# Substitutions at a VH/VL Interface with a Paenibacillus Cell Division Protein

## The site and the starting antibody

The most distinctive feature of this site was a phenylalanine side chain displayed on a β-strand, an oily aromatic patch among mostly charged and polar neighbours. The target was a cell division protein from Paenibacillus, possibly a single domain of it, and the binder was an antibody Fv.

Target sequence: MKMSKTNKNTYTLIGQGSDMEGTLRSESGIRIEGIFRGEIESSGEVVIGASGEAHSNIKGSTIIVAGKVFGDVVAEGRLTLLENGHIVGNIDARSLVISEGGRLNGETRMDHPAAEGRAALGKSAIQTGAETV

Starting binder, VH and VL: VH: DVQLQESGPSLVKPSQTLSLTCSVTGDSISEGLWSWIRKFPGNRLEYMGYVSDTGVTLYNPSLKSRISITRDTSKNQYYLDLNSVTTEDTATYYCANGSLEYWGQGTLVTVSA VL: DIVLTQSPATLSVTPGNSVSLSCRASQSIGTSLHWYQQKSHESPRLLIKFASTRLSGIPSRFSGSGSGTDFTLSINSVETEDFGMYFCQQSKRMITTFGGGTKLEIK

A model of the two together, with the target as the first chain:
């Protein structure tokens, strides 16, 4: 069993071959390796694995996308889009890392509370093969 | 520029299947989400569902026993089938992209004996 | 389902005056609220996304505000081409819903 070490207790897994619908809320890690339809919220880490396909608006602290997301993604911290990852939707994240091969179809917003204001029409921060803030 | 255009019959009899085509130009339906929306007499809008670029669908629960959204990427078209229609399905039907920024012109479908 | 209640149902205004249209959500939707205009015989036109972000090409007299459950579309100095229906739409849920609309009419 491959488990995250972020919380010793729990780790919610939607396994490959599953097709589930609903609202998934957790205070701990969530990993999606199957098809999930609905809302995903975690105060911890959310991972859409390479075989995962989420038709979801996703909110999490740290979000890692190796598979596919159709919906909006809000990361309170870092969003990492890995080499085979694909997001169709809008992204709001404190920082964004895109590995070479990661694909984003949508707008990116990097919220900053005071000095930067609200960059509602901010330019995309997507960079091929490069780390971004 | 992305353009969407609905086509299909304007009159359908009760109990039959309403079938519509959305033809997309200026973008490939091989990427993104592709939606159907309808507007009833009296100006009520209802989101019906979408098909994704992987062929996976998401449907409004109020319709999920009757609705089917499919696609043909070689024709750059996607389709709506709504089974077992009644007069309450009379509406203007629109196709639209996933963000609902680009809409077709709309086609009025009347369900009448 | 998240219900959006728009008020008033009809708003009569003389061109040149300013108006505000209200959309209220049955539960908090953050800023996931969008505004559309639909004129007779046309498809809906997206004006404002995420409560306050005006799309390119939309006149600056249109502005949006609000968050949570209460949202406002403001039109400063209404012009004759602004008359028609206005709808709000929530995208907080994957199955989006629309408000019942406000008809903006002359006088």
């Amino acid at each position: 069993m491959k488990m995250s070490k972020t919380n010793k207790n729990t780790y919610t897994l939607i396994g490959q071959g599953s097709d589930m619908e609903g609202t998934l809320r957790s205070e701990s890690g969530i990993r999606i390796e199957g098809i999930f339809r609905g809302e995903i919220e975690s105060s911890g880490e959310v991972v859409i694995g390479a075989s995962g396909e989420a038709h979801s608006n996703i909110k999490g602290s740290t979000i890692i996308v190796a598979g596919k997301v159709f919906g909006d993604v809000v990361a309170e911290g870092r969003l990492t889009l890995l080499e085979n990852g694909h997001i169709v939707g809008n992204i709001d994240a404190r920082s964004l890392v895109i590995s070479e091969g990661g694909r984003l179809n949508g707008e990116t917003r990097m919220d900053h509370p005071a000095a930067e204001g609200r960059a509602a029409l901010g330019k995309s921060a997507i960079q091929t093969g490069a780390e971004t803030v | 520029d992305v353009q969407l255009q609905e086509s299909g019959p304007s009159l359908v009899k009760p109990s039959q299947t309403l079938s519509l085509t959305c033809s997309v130009t200026g973008d490939s339906i091989s990427e993104g989400l592709w939606s159907w929306i309808r507007k009833f007499p009296g100006n009520r809008l209802e989101y019906m569902g979408y098909v994704s670029d992987t062929g996976v669908t998401l449907y409004n629960p109020s319709l999920k026993s009757r609705i089917s959204i499919t696609r043909d990427t070689s024709k750059n078209q996607y389709y709506l089938d709504l089974n077992s229609v009644t007069t309450e399905d009379t509406a203007t039907y629109y196709c639209a992209n996933g963000s609902l920024e680009y809409w077709g012109q709309g086609t009025l479908v009347t369900v009448s004996a | 389902d998240i219900v959006l209640t728009q008020s008033p149902a009809t708003l009569s205004v003389t061109p040149g005056n300013s108006v505000s249209l209200s959309c209220r959500a049955s539960q908090s939707i953050g800023t996931s609220l969008h505004w559309y205009q639909q004129k007779s015989h046309e498809s809906p036109r997206l004006l404002i996304k995420f409560a306050s972000t005006r799309l390119s090409g939309i006149p600056s007299r249109f502005s949006g505000s609000g968050s949570g459950t209460d949202f406002t579309l403001s039109i400063n100095s209404v012009e004759t081409e602004d008359f028609g229906m206005y709808f709000c739409q929530q995208s907080k849920r994957m199955i989006t819903t629309f408000g019942g609309g406000t008809k903006l009419e002359i006088k």

Numbering ran sequentially along each chain. The aromatic residue was target Phe70, which lay near target Lys68, His86 and Val88. In the starting model, VH Leu33, Ser52 and Asp53 all packed against it. Other VH residues reached target Arg37, Glu53 and His55, while VL covered target Glu39, Asn57, Asn90 and Glu107. The structures and the binding outcomes alike were computed from modelled interfaces, not measured at the bench.

Each mutant was compared with the current lead, which at first was the starting antibody.

## VH leucine 33 to tyrosine

Leu33, in CDR-H1, packed on target Phe70. The substitution exchanged an aliphatic side chain for a larger aromatic one with a hydroxyl.

The mutant was predicted to bind about as tightly as the current lead, which was retained. Tyr33 kept Phe70 and added target Val88, but the modelled pose shifted. The extra contact brought no predicted gain, perhaps because the bulkier ring had to be accommodated by that movement.

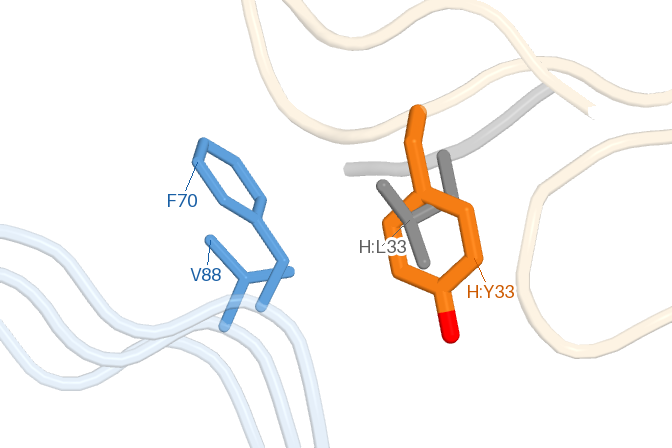
VH leucine 33 to tyrosine beside target Phe70 and Val88, with the old side chain in gray, the new one in orange and the target residues in blue. Dashes in these pictures mark polar contacts in a single prediction; the text counts only contacts that most of the models share.

## VH glutamate 31 to serine

Glu31, also in CDR-H1, formed a salt bridge with target Arg103. Serine is shorter and uncharged.

No real change in binding was predicted, and the lead stayed as it was. The salt bridge disappeared, Ser31 made only a marginal contact with target Asn105, and the pose shifted. The charge pair was probably worth little to the modelled interface.

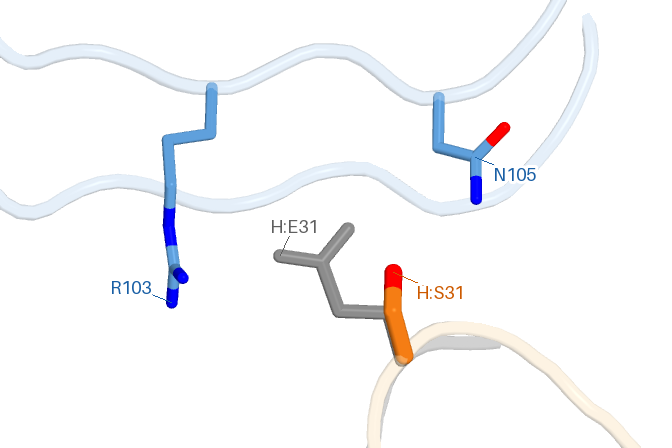
VH glutamate 31 to serine near target Arg103 and Asn105.

## VH tyrosine 50 to arginine

Tyr50, in CDR-H2, hydrogen-bonded to target His55. Arginine replaced its aromatic ring with a long, positively charged chain.

This mutant was expected to be a weaker binder and was not carried forward. Arg50 still hydrogen-bonded to His55, but VH Thr54 lost its packing on target Glu53, and VL Met94 lost its packing on target Gly71. Keeping the hydrogen bond was evidently not enough; the loss of the aromatic ring may have mattered.

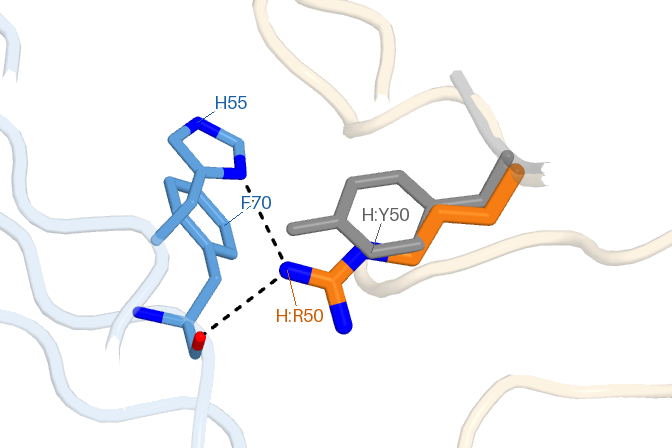
VH tyrosine 50 to arginine, shown with target His55 and Phe70.

## VH valine 56 to isoleucine

Val56, in CDR-H2, packed on target Ile35, Glu53 and His55. Isoleucine is slightly larger but equally hydrophobic.

The prediction put the mutant level with the current lead, which was kept. In a shifted pose, Ile56 packed only on His55. The similar character of the two side chains may explain why the result held despite the narrower set of contacts.

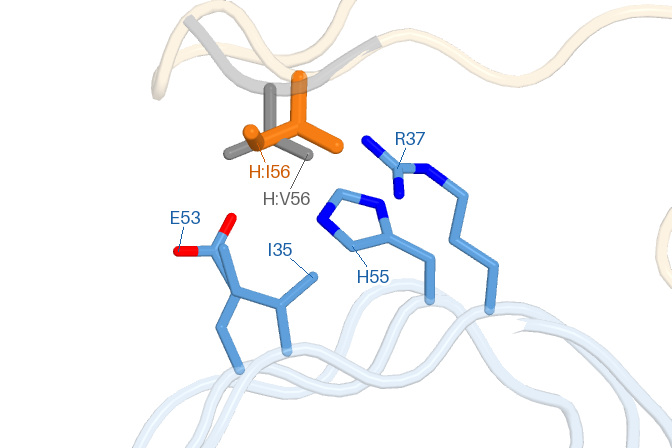
VH valine 56 to isoleucine among target Ile35, Arg37, Glu53 and His55.

## VH leucine 58 to isoleucine

Leu58, at the far end of CDR-H2, packed on target Arg37. Isoleucine has the same number of atoms but branches closer to the backbone.

The mutant was predicted to bind more weakly, so leucine remained. Ile58 touched both Arg37 and His55, yet the pose shifted, VH Ser52 lost its packing on Phe70, and VL Met94 lost Gly71. The local gain was probably outweighed by those losses.

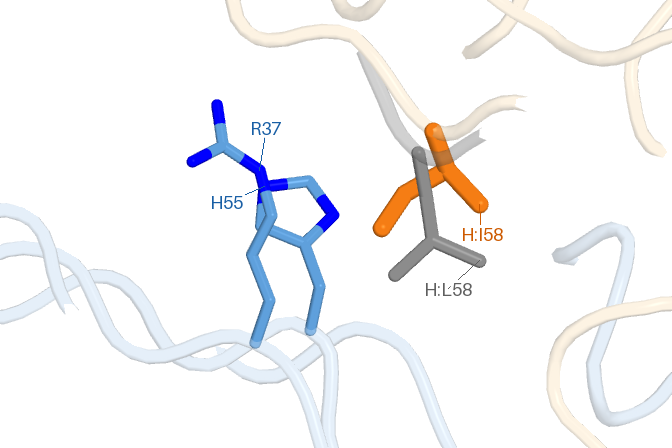
VH leucine 58 to isoleucine against target Arg37 and His55.

## VL lysine 92 to alanine

Lys92, in CDR-L3, hydrogen-bonded to target Asn57 through its backbone. Alanine removed most of the side chain, including its charge.

Binding was predicted to be essentially unchanged, and the lead was not replaced. Ala92 made the same backbone hydrogen bond, although the pose shifted. The lysine side chain therefore seemed dispensable.

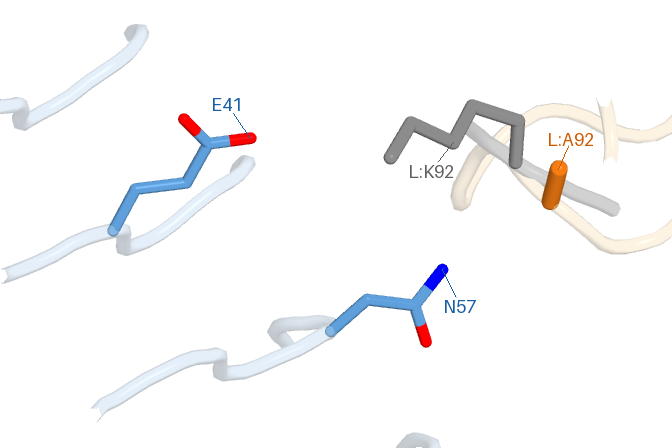
VL lysine 92 to alanine near target Glu41 and Asn57.

## VH serine 52 to threonine

Ser52, in CDR-H2, packed on target Phe70. Threonine kept the hydroxyl and added one methyl group.

The mutant was expected to be a much weaker binder, and serine was retained. The model settled on no trustworthy placement, so new contacts could not be read. Even a small increase in size may have been poorly tolerated here.

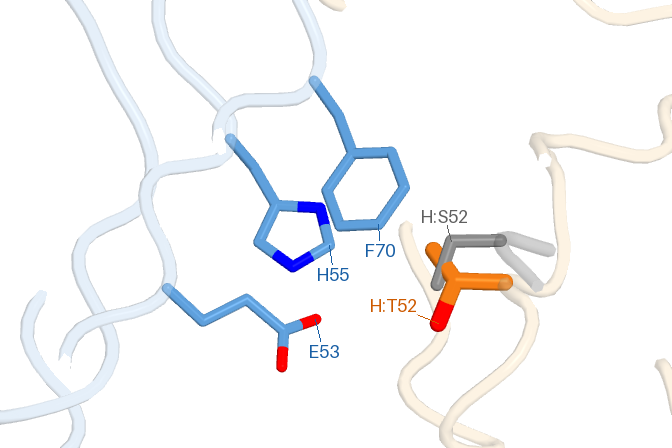
VH serine 52 to threonine, with target Glu53, His55 and Phe70.

## VH valine 56 to tryptophan

This substitution returned to Val56, which in the current lead still packed on target Ile35, Glu53 and His55. Tryptophan is far larger than valine.

A large loss of binding was predicted, and the mutant was dropped. No reliable arrangement of the complex emerged. Since isoleucine had been tolerated at this position, sheer bulk is the likelier problem than hydrophobicity.

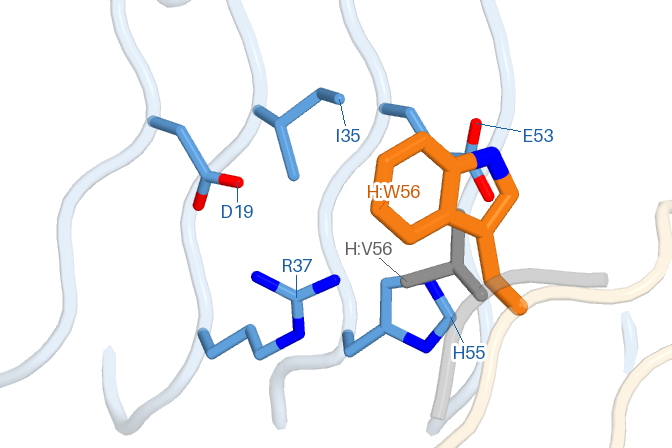
VH valine 56 to tryptophan, with target Asp19, Ile35, Arg37, Glu53 and His55.

## VL lysine 49 to phenylalanine

Lys49, a framework residue, formed a salt bridge with target Glu107. Phenylalanine offered an aromatic ring and no charge.

The mutant was predicted to bind more weakly, and lysine stayed. Phe49 packed on Glu107 and Thr108 in a shifted pose. VL Phe50 gained contacts with target Val74 and Ile91, but VH Val56 lost Ile35, VL Lys92 lost its backbone hydrogen bond to Asn57, and VL Met94 lost Gly71. VH Glu101 also came close to Glu107, placing like charges together. Losing the positive charge opposite Glu107 was a plausible contributor.

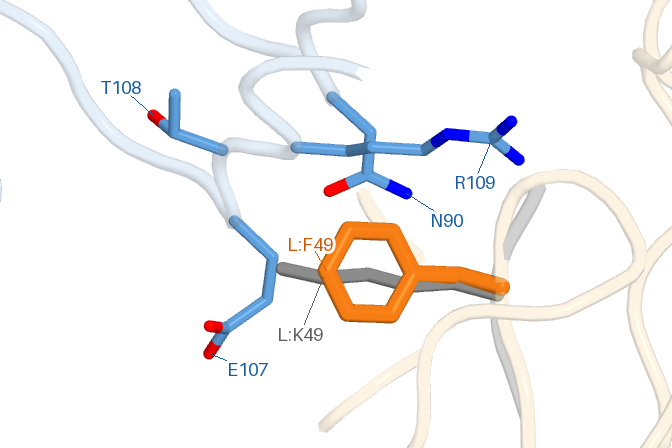
VL lysine 49 to phenylalanine near target Asn90, Glu107, Thr108 and Arg109, with the old binder laid onto the new pose.

## VH tyrosine 50 to alanine

Tyr50 was next cut back to a methyl group, removing the ring and the hydroxyl that had been available beside target His55.

This mutant was expected to be a far weaker binder, and the lead stood. Its modelled pose was too uncertain to yield contacts. The result was consistent with a need for a substantial side chain at this position.

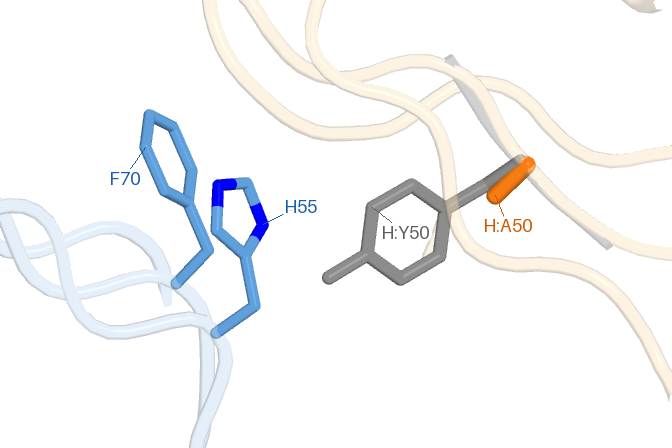
VH tyrosine 50 to alanine by target His55 and Phe70, with the variant laid onto the earlier design's pose.

## VH serine 52 to arginine

Ser52, still packed on target Phe70, was replaced by a long, positively charged side chain.

Binding was predicted to weaken greatly, and the substitution was rejected. Again, no dependable pose was found. Arginine's size, its charge or both may have been unsuitable beside Phe70.

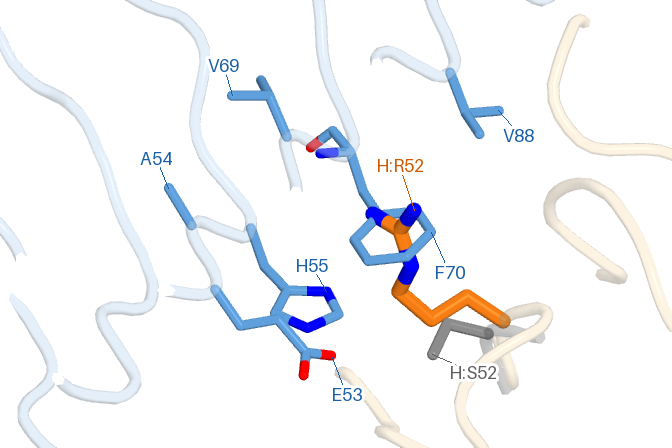
VH serine 52 to arginine around target Glu53, Ala54, His55, Val69, Phe70 and Val88, with the variant laid onto the earlier design's pose.

## VH leucine 33 to isoleucine

At position 33, where leucine packed on target Phe70, isoleucine offered a side chain of equal size with a different branching pattern.

The mutant was predicted to bind more tightly and became the current lead. Ile33 packed on both Phe70 and Val88. Tyr33 had reached the same pair without a predicted gain, so the contacts alone do not explain the improvement; a compact aliphatic shape may simply have fitted better.

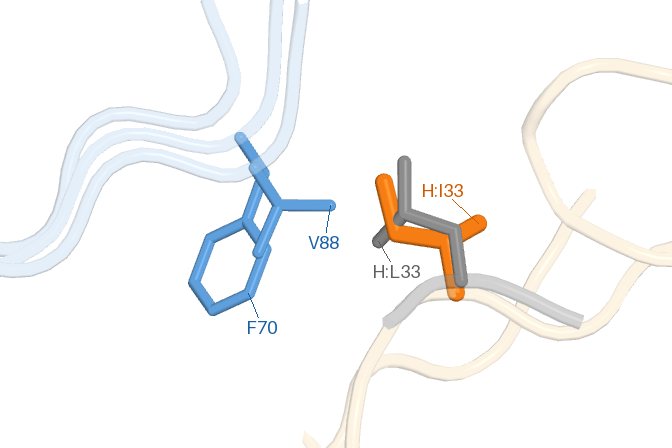
VH leucine 33 to isoleucine against target Phe70 and Val88.

## VL arginine 93 to glutamine

With Ile33 in place, the next substitution fell in CDR-L3, where Arg93 packed on target Glu39. Glutamine is polar but uncharged.

The mutant was expected to be a weaker binder, leaving the lead unchanged. Gln93 made only slight contact with Glu39 and Asn57 in a shifted pose, while VH Ser99 gained packing on target Gln127. Loss of the positive charge near Glu39 may have contributed.

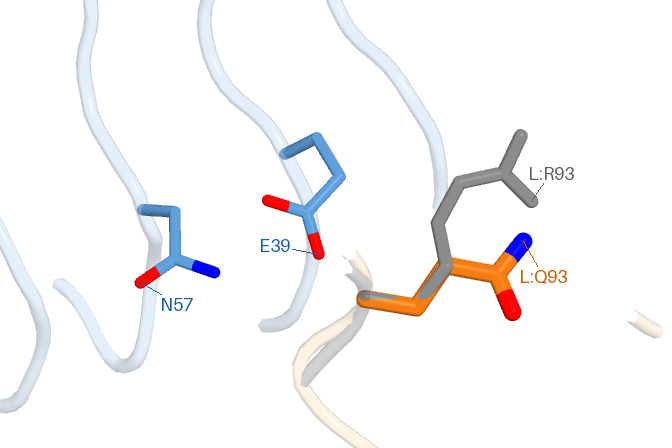
VL arginine 93 to glutamine beside target Glu39 and Asn57, with the old binder laid onto the new pose.

## VH aspartate 53 to tyrosine

Asp53, in CDR-H2, packed on target Phe70 despite its negative charge. Tyrosine brought an aromatic ring and a hydroxyl.

Tighter binding was predicted, and this mutant, which also carried Ile33, became the current lead. Tyr53 packed on Lys68, Phe70 and His86 and hydrogen-bonded to His86. An aromatic side chain is a natural partner for Phe70, and the broader contact probably helped.

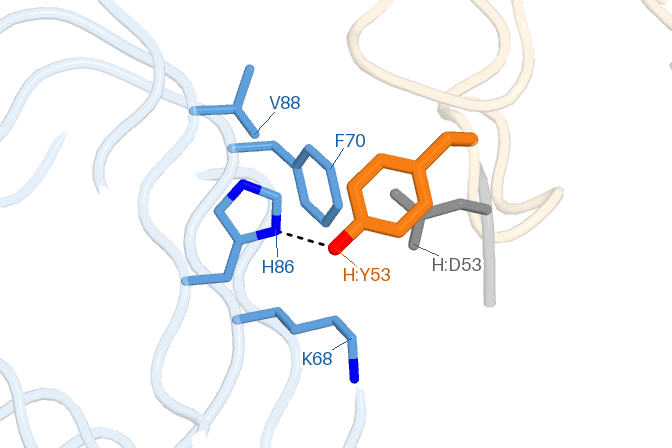
VH aspartate 53 to tyrosine among target Lys68, Phe70, His86 and Val88.

## VH serine 52 to glycine

Beside the new Tyr53, Ser52 still packed on target Phe70. Glycine removed its side chain altogether.

The mutant was predicted to bind far more weakly, and serine was kept. Gly52 had only marginal contact with Phe70, although Tyr53 gained packing on Val88. The lost side-chain contact, perhaps together with glycine's greater backbone flexibility, offers a likely reason.

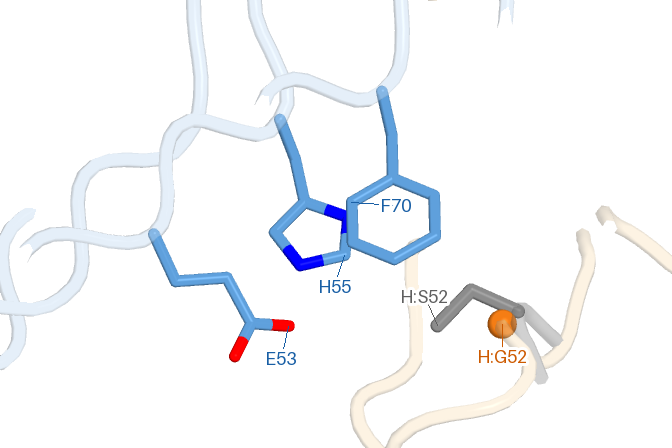
VH serine 52 to glycine near target Glu53, His55 and Phe70.

## VH tyrosine 50 to asparagine

In the current lead, Tyr50 both packed on and hydrogen-bonded to target His55. Asparagine kept some polarity but was smaller and lacked a ring.

Weaker binding was predicted, and the lead was retained. Asn50 held no steady contact with the target. Its shorter side chain probably could not replace tyrosine's combination of packing and polarity.

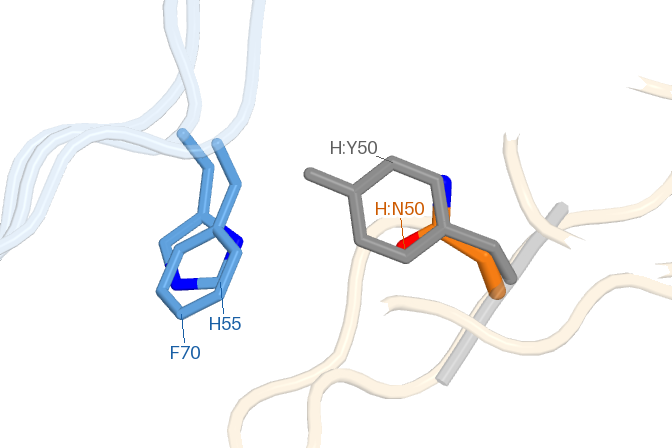
VH tyrosine 50 to asparagine, with target His55 and Phe70.

## VL lysine 92 to serine

Lys92 still hydrogen-bonded to target Asn57 through its backbone. Serine substituted a small, neutral, polar side chain.

The mutant was predicted to perform on a par with the lead, which was not replaced. Ser92 preserved the backbone hydrogen bond in a shifted pose. As with alanine, the original side chain appeared to matter little.

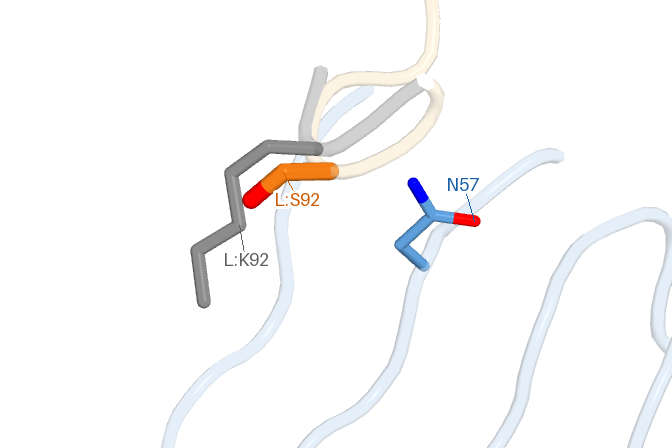
VL lysine 92 to serine beside target Asn57.

## The final design

The best design carried two substitutions, VH leucine 33 to isoleucine and VH aspartate 53 to tyrosine. It was predicted to bind far more tightly than the starting antibody, and its modelled interface was confident.

Final binder, VH and VL: VH: DVQLQESGPSLVKPSQTLSLTCSVTGDSISEGIWSWIRKFPGNRLEYMGYVSYTGVTLYNPSLKSRISITRDTSKNQYYLDLNSVTTEDTATYYCANGSLEYWGQGTLVTVSA VL: DIVLTQSPATLSVTPGNSVSLSCRASQSIGTSLHWYQQKSHESPRLLIKFASTRLSGIPSRFSGSGSGTDFTLSINSVETEDFGMYFCQQSKRMITTFGGGTKLEIK

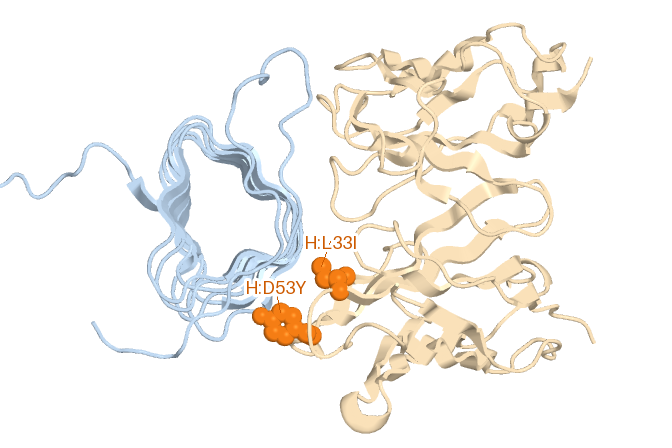
The whole final complex, with the target in pale blue, the binder in pale orange and the side chains that differ from the start as orange spheres.

## What this target wants from a binder

The predictions favoured a VH surface built around target Phe70. Position 33 suited a compact, branched aliphatic residue: isoleucine outperformed leucine, while tyrosine gave no gain over leucine. Position 53 favoured tyrosine over aspartate, joining aromatic packing to a hydrogen bond with His86. Position 52 called for serine, since glycine, threonine and arginine were all predicted to be much worse.

Around target His55, VH position 50 favoured tyrosine; arginine, asparagine and alanine all fell short. Position 56 accepted valine or isoleucine but not tryptophan, and position 58 preferred leucine to isoleucine beside Arg37.

On VL, positive charge was favoured at positions 49 and 93, near target Glu107 and Glu39, though only one replacement was tried at each and the pose moved both times. Position 92 was permissive, provided its backbone could still reach Asn57. VH Glu31 also seemed replaceable, at least by serine.

The predictions therefore advise against bulk at VH positions 52 and 56, against losing the ring at VH position 50, and against giving up the positive charges at VL positions 49 and 93. They also suggest that an added contact is a poor guide by itself, because several mutants gained one without any predicted improvement.